The target is an anti-sigma factor antagonist from an unclassified Rivularia: MQTILESQKFTIVKLQNSITAANAYQIERKITTVLRENSHLNILVDLRQVEFMDSSGLMALMSSCKLAQSLQKRFSLCSVSNSLKIIIELTQLDNVFEIFESEAKYRETL

The starting binder is a nanobody: QVQLVESGGGLVQAGGSLRLSCAASESISRLLLAGWFRQAPGPEREFVATITWSKGIAYYRNSVKGRFTISRDNAKNTVYLQMNNMKPEDTAVYYCAAFARGRGSPYELDEYWGQGTQVTVSS

Predicted starting complex, target first:
Amino acid sequence: MQTILESQKFTIVKLQNSITAANAYQIERKITTVLRENSHLNILVDLRQVEFMDSSGLMALMSSCKLAQSLQKRFSLCSVSNSLKIIIELTQLDNVFEIFESEAKYRETL
Amino acid sequence: QVQLVESGGGLVQAGGSLRLSCAASESISRLLLAGWFRQAPGPEREFVATITWSKGIAYYRNSVKGRFTISRDNAKNTVYLQMNNMKPEDTAVYYCAAFARGRGSPYELDEYWGQGTQVTVSS
Repeated sequence: MQTILESQKFTIVKLQNSITAANAYQIERKITTVLRENSHLNILVDLRQVEFMDSSGLMALMSSCKLAQSLQKRFSLCSVSNSLKIIIELTQLDNVFEIFESEAKYRETL
Repeated sequence: QVQLVESGGGLVQAGGSLRLSCAASESISRLLLAGWFRQAPGPEREFVATITWSKGIAYYRNSVKGRFTISRDNAKNTVYLQMNNMKPEDTAVYYCAAFARGRGSPYELDEYWGQGTQVTVSS
């Protein structure tokens, strides 16, 4: 049994471009593979390079968040661009996701 | 059934300007956001600009900032894209889109898309 300190490490997944119907499935599979295969309890998705996300992209993040909850893992987002932030707020997903201004701010909570 | 119809596409010389219009056939209830996307050869439409419907706050792809301006007219159910100082890399089919809060899941968007209008920028 590993110590509590080892369980506080995290894995970062950096995404880029727009996340839409054409690539949402591939992105969801990448995140869920990390969730299932990595021993870390903390998973951070970095959105700094993501310009836009349609409903398919939002659903991919929701499905990944739901899987993380079922695995008792912490799922967080960071560095949401202003253009993406508005879509997250308009869909009320800012009330669902844990969102940090930056990776540095996220690290302060570990 | 709501239809989005683009107009204003065509051929323009580099450095020139075009203005695209997109009119909805009727008002879209729960409308949150409208915007323009474009597709050159490839599988994905790329983001160009969006505007929030109620407050009119605009967001742009970095490569078009300062050259393109999105605006909307709520009364006419119309969104516009003014494209200035156009470059050959702006050549694409331009699509209008509208995003409304979905009636099913609270996190879903209802999406409406136009048929597209060709924009070609010659050297």

The site combines the target's loop residues Glu51, Phe52 and Asp54 with helical surfaces that include Ser55 and a largely nonpolar patch of Ile86, Ile87, Leu90, Thr91 and Leu93. The nanobody meets it with its three binding loops, CDR1 to CDR3, and part of its framework. Residues are numbered sequentially along each chain, not by an antibody scheme.

All structures and binding outcomes here are computational predictions, and none has been measured. Each mutant is made from, and compared with, the current lead, meaning the best design so far.

## Mutant 1: position 59

The binder's Tyr59, in CDR2, rests against the target's Asn82, Ser83 and Ile86. Would you estimate that glutamine in place of Tyr59 strengthens, weakens or preserves binding?

It strengthens binding, by this estimate, and the mutant becomes the current lead. Gln59 touches the same residues, so the contacts alone do not explain the gain. A flexible amide may suit this partly polar patch better than a bulky ring.

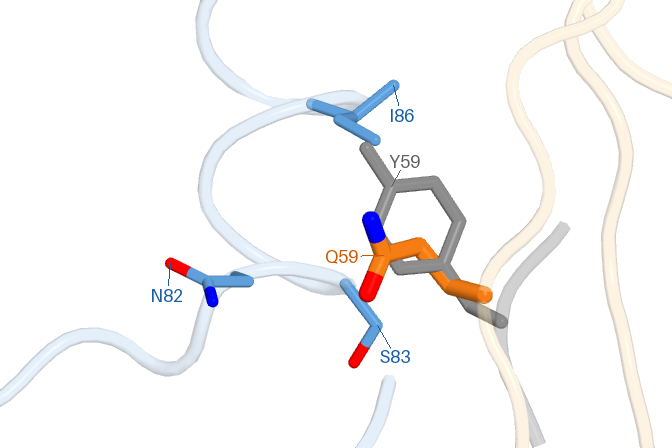
Glutamine (orange) in place of Tyr59 (gray), with the target's Asn82, Ser83 and Ile86 in blue. Throughout, dashed lines are the polar contacts of just the one model drawn; the text goes by what most predictions agree on, which may be fewer bonds.

## Mutant 2: position 109

In CDR3, Leu109 sits among the target's Ser55, Ile87 and Thr91. What consequence do you predict for target engagement with phenylalanine in place of Leu109?

Probably far weaker engagement, so leucine stays. The mutant cannot be placed reliably on the target. Both side chains are nonpolar, which suggests that the larger, flat ring is a poor fit for the space.

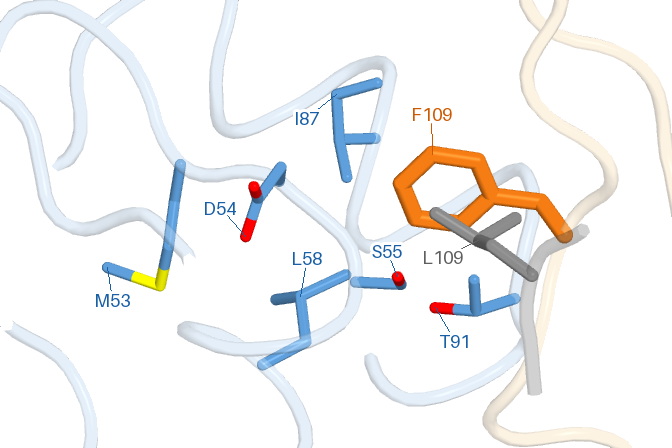
Phenylalanine in place of Leu109, near the target's Ser55, Leu58, Ile87 and Thr91.

## Mutant 3: position 50

Thr50, in CDR2, only grazes the target's Phe52. Would leucine in place of Thr50 strengthen the binder's grip?

No, predicted binding stays roughly where it was, and the mutation is not kept. Leu50 reaches the target's Ser83 and Ile86, but the binder's Leu109 loses touch with the target's Ile87. The gain and loss may cancel.

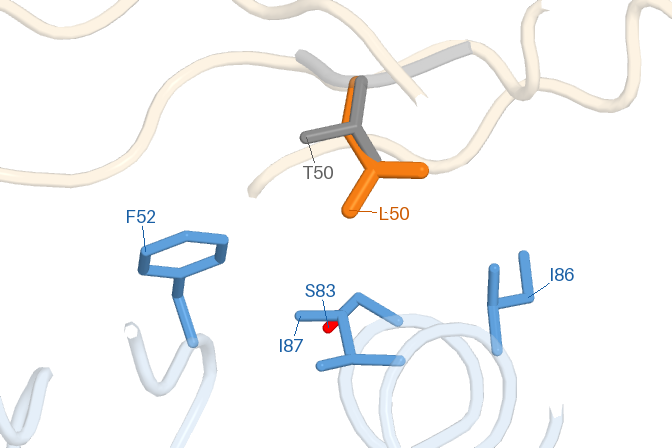
Leucine in place of Thr50, with the target's Phe52, Ser83, Ile86 and Ile87.

## Mutant 4: position 109

The binder's Leu109 still lies against the target's Ser55, Ile87 and Thr91. What is your best estimate for arginine in place of Leu109: stronger, weaker or unchanged binding?

Much weaker, by this estimate, and the current lead stands. No dependable model of the complex emerges. Arginine probably brings a charge where it is costly to bury and, like phenylalanine, may be too large.

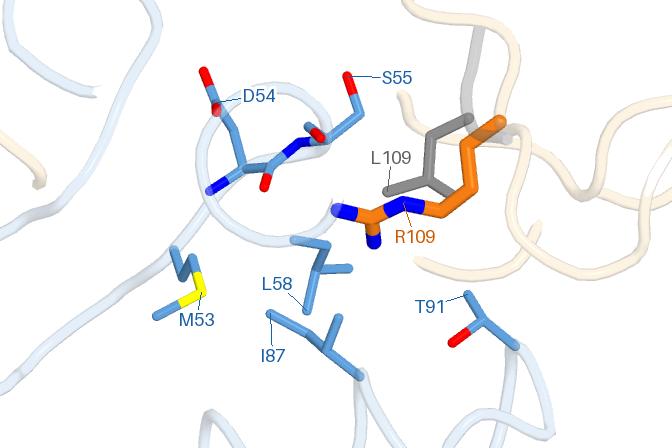
Arginine in place of Leu109, beside the target's Asp54, Ser55, Ile87 and Thr91.

## Mutant 5: position 107

Tyr107, in CDR3, contacts the target's Met62, Gln92, Leu93 and Val96. Can you predict how histidine in place of Tyr107 affects engagement?

Engagement is probably stronger, and this mutant becomes the current lead. His107 stays against Met62, Gln92 and Leu93, gives up Val96, and forms a hydrogen bond to the backbone of the target's Thr91. The smaller ring seems to position a nitrogen for that bond while preserving much of the packing.

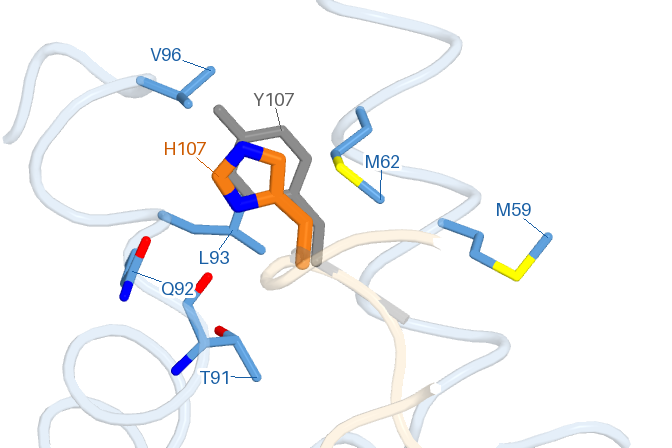
Histidine in place of Tyr107, among the target's Met62, Thr91, Gln92, Leu93 and Val96.

## Mutant 6: position 32

Leu32, in CDR1, leans on the target's Leu90. Would valine in place of Leu32 tighten the grip?

No, it weakens the predicted grip and is set aside. Val32 still touches Leu90, and the binder's Leu33 gains the target's Ile87, but Leu109 in CDR3 loses the target's Ser55 and Ile87. A shorter side chain may shift how the whole nanobody sits.

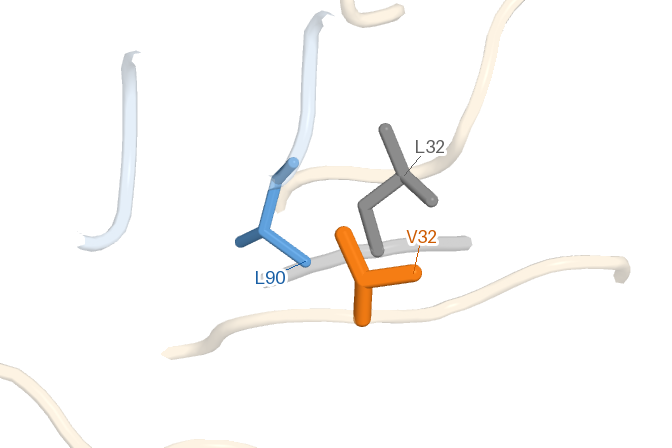
Valine in place of Leu32, next to the target's Leu90.

## Mutant 7: position 101

Arg101, in CDR3, makes a hydrogen bond to the backbone of the target's Leu90. Do you expect phenylalanine in place of Arg101 to strengthen, weaken or preserve binding?

It weakens binding greatly, by this estimate, so arginine remains. The mutant's position on the target is uncertain. A phenyl ring cannot donate a hydrogen bond, and its rigid bulk may add to the harm.

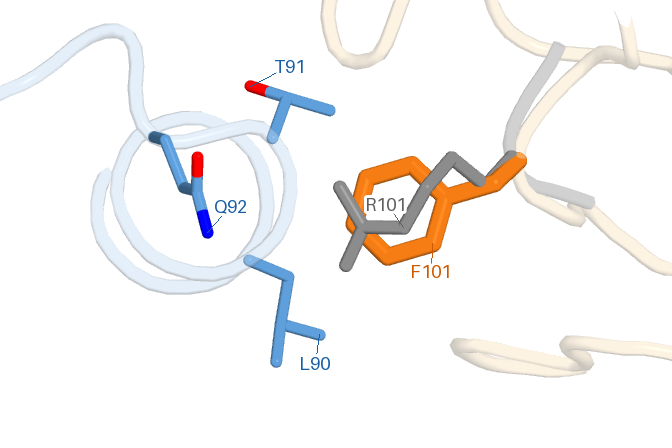
Phenylalanine in place of Arg101, with the target's Leu90, Thr91 and Gln92.

## Mutant 8: position 57

Ile57, in CDR2, just brushes the target's Ile86. What do you predict for engagement with lysine in place of Ile57?

Probably little change, and the current lead is retained. Lys57 finds no lasting partner. Elsewhere, the binder's Glu44 gains a hydrogen bond to the target's Asn17, while the binder's Glu111 loses one to the target's Ser55. Position 57 likely lies at the rim, where a charge can stay in water.

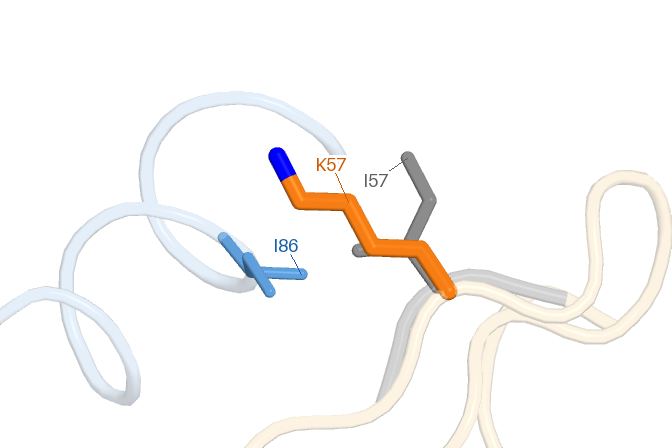
Lysine in place of Ile57, shown with the target's Ile86.

## Mutant 9: position 32

The binder's Leu32 makes a nonpolar contact with the target's Leu90. Would threonine in place of Leu32 give a firmer hold?

No, the modelled hold is weaker, and leucine is kept. Thr32 still meets Leu90, and the binder's Leu33 picks up the target's Ile87, while Leu109 in CDR3 parts from the target's Ser55. Since nonpolar valine also loses ground, short reach or branching near the backbone is a likelier cause than polarity.

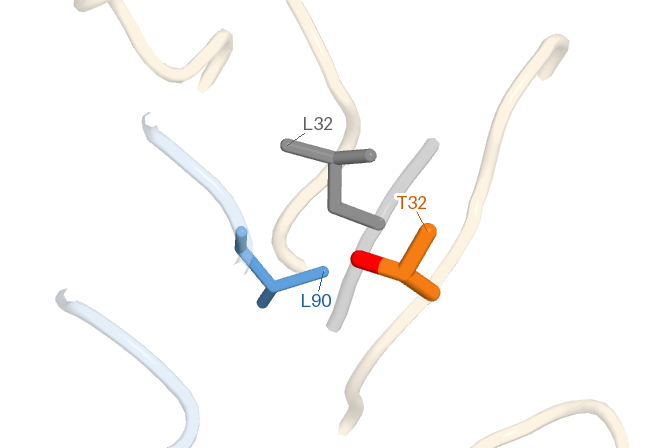
Threonine in place of Leu32, beside the target's Leu90.

## Mutant 10: position 111

Glu111, in CDR3, hydrogen-bonds to the side chain and backbone of the target's Ser55, but presses against the target's Asp54, which is also negative. By your estimate, does leucine in place of Glu111 strengthen, weaken or preserve binding?

It sharply weakens predicted binding and is dropped. No trustworthy bound arrangement is found. Leucine removes the like charge, but its side chain cannot form hydrogen bonds, which suggests that bonding to Ser55 is worth more than the repulsion costs.

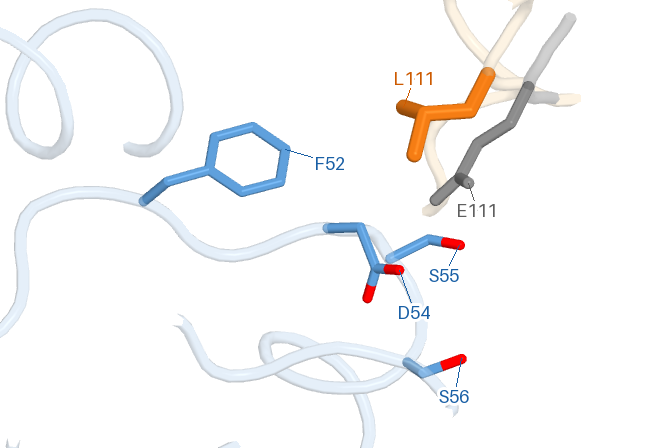
Leucine in place of Glu111, near the target's Phe52, Asp54, Ser55 and Ser56.

## Mutant 11: position 107

The binder's His107 touches the target's Met62, Gln92 and Leu93 and bonds to the backbone of Thr91. What consequence would you predict from valine in place of His107?

Probably far weaker engagement, leaving the current lead unchanged. Val107 contacts only the target's Met59 and Leu93. Losing both the hydrogen bond and much of the ring's packing is the likely cause.

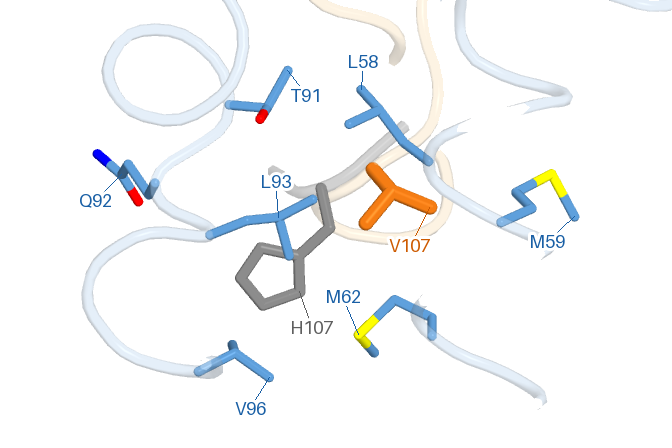
Valine in place of His107, with the target's Met59, Met62, Thr91, Gln92 and Leu93.

## Mutant 12: position 99

Phe99, in CDR3, lies against the target's Phe52. Would valine in place of Phe99 strengthen the grip?

No, the computed grip is much weaker, so phenylalanine stays. The complex is too uncertain for new contacts to be read. Valine is nonpolar but much smaller, and it probably cannot replace the broad contact between aromatic rings.

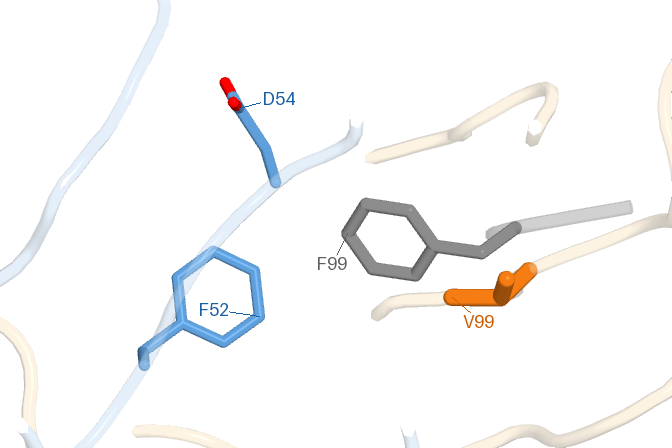
Valine in place of Phe99, alongside the target's Phe52 and Asp54.

## Mutant 13: position 107

In the current lead, His107 bonds to the target's Thr91 backbone and nestles against Met62, Gln92 and Leu93. Is serine in place of His107 likely to strengthen, weaken or preserve binding?

It weakens binding, by this estimate, and is not carried forward. Ser107 keeps only the contact with Leu93. Serine can form hydrogen bonds but seems too short to make this one, so polarity alone appears insufficient.

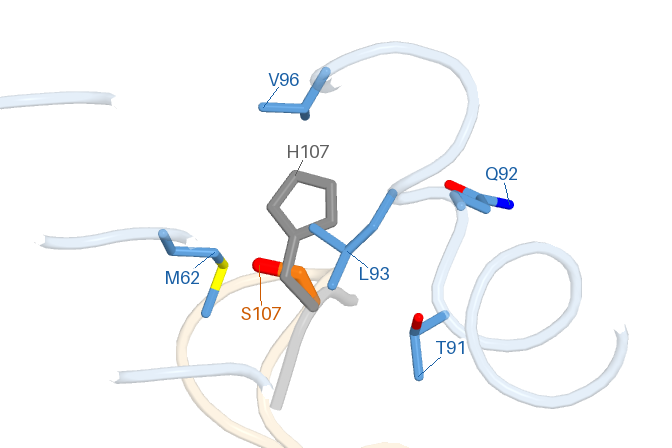
Serine in place of His107, near the target's Met62, Thr91, Gln92 and Leu93.

## Mutant 14: position 107

The binder's His107 again starts with its bond to the target's Thr91 and its contacts with Met62, Gln92 and Leu93. How do you predict engagement responds to proline in place of His107?

It probably weakens, and histidine remains. Pro107 touches the target's Leu58, Met59, Thr91 and Leu93 without the hydrogen bond, and the binder's Leu109 loses the target's Ile87. The new packing apparently fails to cover these losses. The contacts do not explain why valine fares worse than both serine and proline.

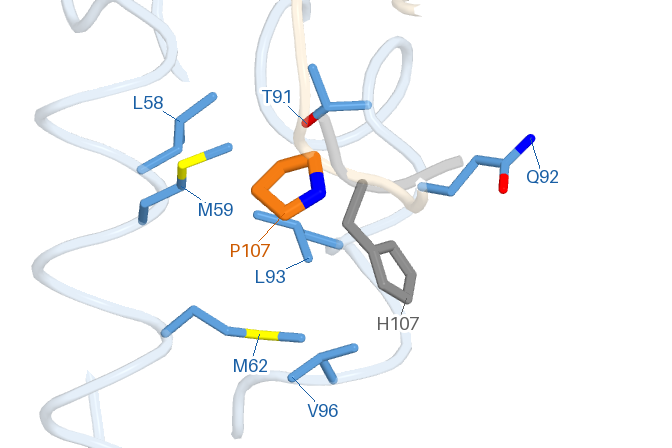
Proline in place of His107, among the target's Leu58, Met59, Thr91 and Leu93.

## Mutant 15: position 111

The binder's Glu111 bonds to the target's Ser55 while lying against the similarly charged Asp54. Would aspartate in place of Glu111 strengthen how the binder grips the target?

Yes, it strengthens predicted binding, and the mutant becomes the current lead. Asp111 keeps the hydrogen bonds and now rests on Ser55 instead of Asp54, although the charges remain close. The binder's Leu33, Thr50 and Phe99 gain contacts with the target's Ile87, Phe52 and Asp54, respectively, while His107 in CDR3 loses the target's Met62. The shorter side chain may let the surfaces settle closer while retaining the bonding that leucine cannot offer.

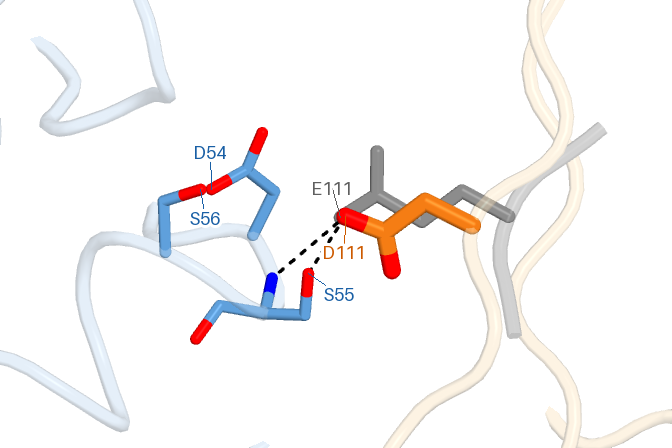
Aspartate in place of Glu111, with the target's Asp54, Ser55 and Ser56.

## Mutant 16: position 99

The binder's Phe99 now touches both Phe52 and Asp54 of the target. What is your best estimate of binding with leucine in place of Phe99?

It is far weaker, by this estimate, and the current lead holds. Leu99 keeps Phe52 but not Asp54, which the binder's Asp111 now presses against. In CDR1, Leu33 loses the target's Phe52 and Ile87, and in CDR3, Leu109 also loses Ile87. Together with the valine result, this suggests that the large ring supports the packing around it.

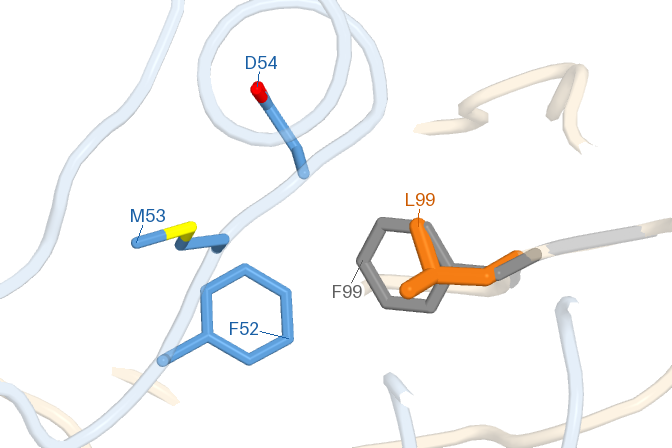
Leucine in place of Phe99, beside the target's Phe52, Met53 and Asp54.

## Mutant 17: position 101

The binder's Arg101 retains its hydrogen bond to the backbone of the target's Leu90. What effect on engagement do you predict from valine in place of Arg101?

Probably weaker engagement, so the mutation is left out. Val101 makes no consistent contact with the target. Like phenylalanine, it lacks a side-chain donor, which points to the lost hydrogen bond as a shared cause.

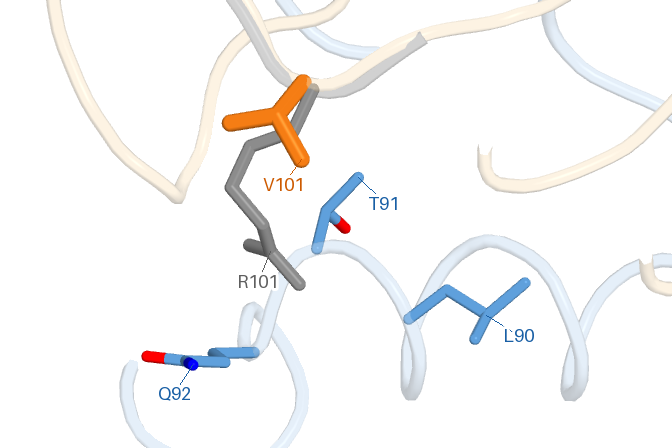
Valine in place of Arg101, shown with the target's Leu90, Thr91 and Gln92.

## The final design

The best design overall is mutant 15: QVQLVESGGGLVQAGGSLRLSCAASESISRLLLAGWFRQAPGPEREFVATITWSKGIAQYRNSVKGRFTISRDNAKNTVYLQMNNMKPEDTAVYYCAAFARGRGSPHELDDYWGQGTQVTVSS

It carries glutamine in place of Tyr59, histidine in place of Tyr107 and aspartate in place of Glu111. Its predicted binding is far better than that of the starting nanobody, and its interface is modelled with confidence.

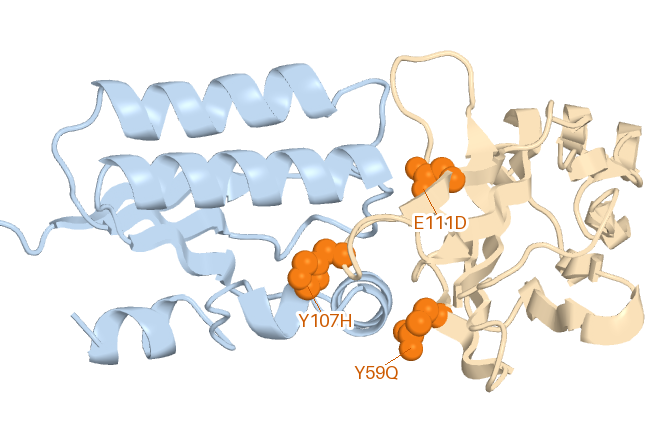
The final complex, with the target in pale blue, the binder in pale orange and the side chains that differ from the start as orange spheres.

## What this target wants

The predictions favor closely fitted nonpolar side chains on the binder: phenylalanine at 99 against the target's Phe52, leucine at 109 against its Ile87 and Thr91, and leucine at 32 against its Leu90. In the binder's framework, Phe37 and Phe47 also meet the target's Phe52, and Arg61 forms a salt bridge with the target's Glu51, though no mutant tests these.

They also favor polar groups of suitable reach: arginine at 101 and histidine at 107 to bond with the target's backbone at Leu90 and Thr91, aspartate at 111 to bond with its Ser55, and glutamine at 59 beside its Asn82 and Ser83. The mutations tried at binder positions 50 and 57 make little predicted difference.

The predictions argue against smaller side chains at binder positions 32 and 99, extra bulk or charge at 109, and giving up the hydrogen bonds at 101, 107 or 111, even when doing so removes an apparent charge repulsion.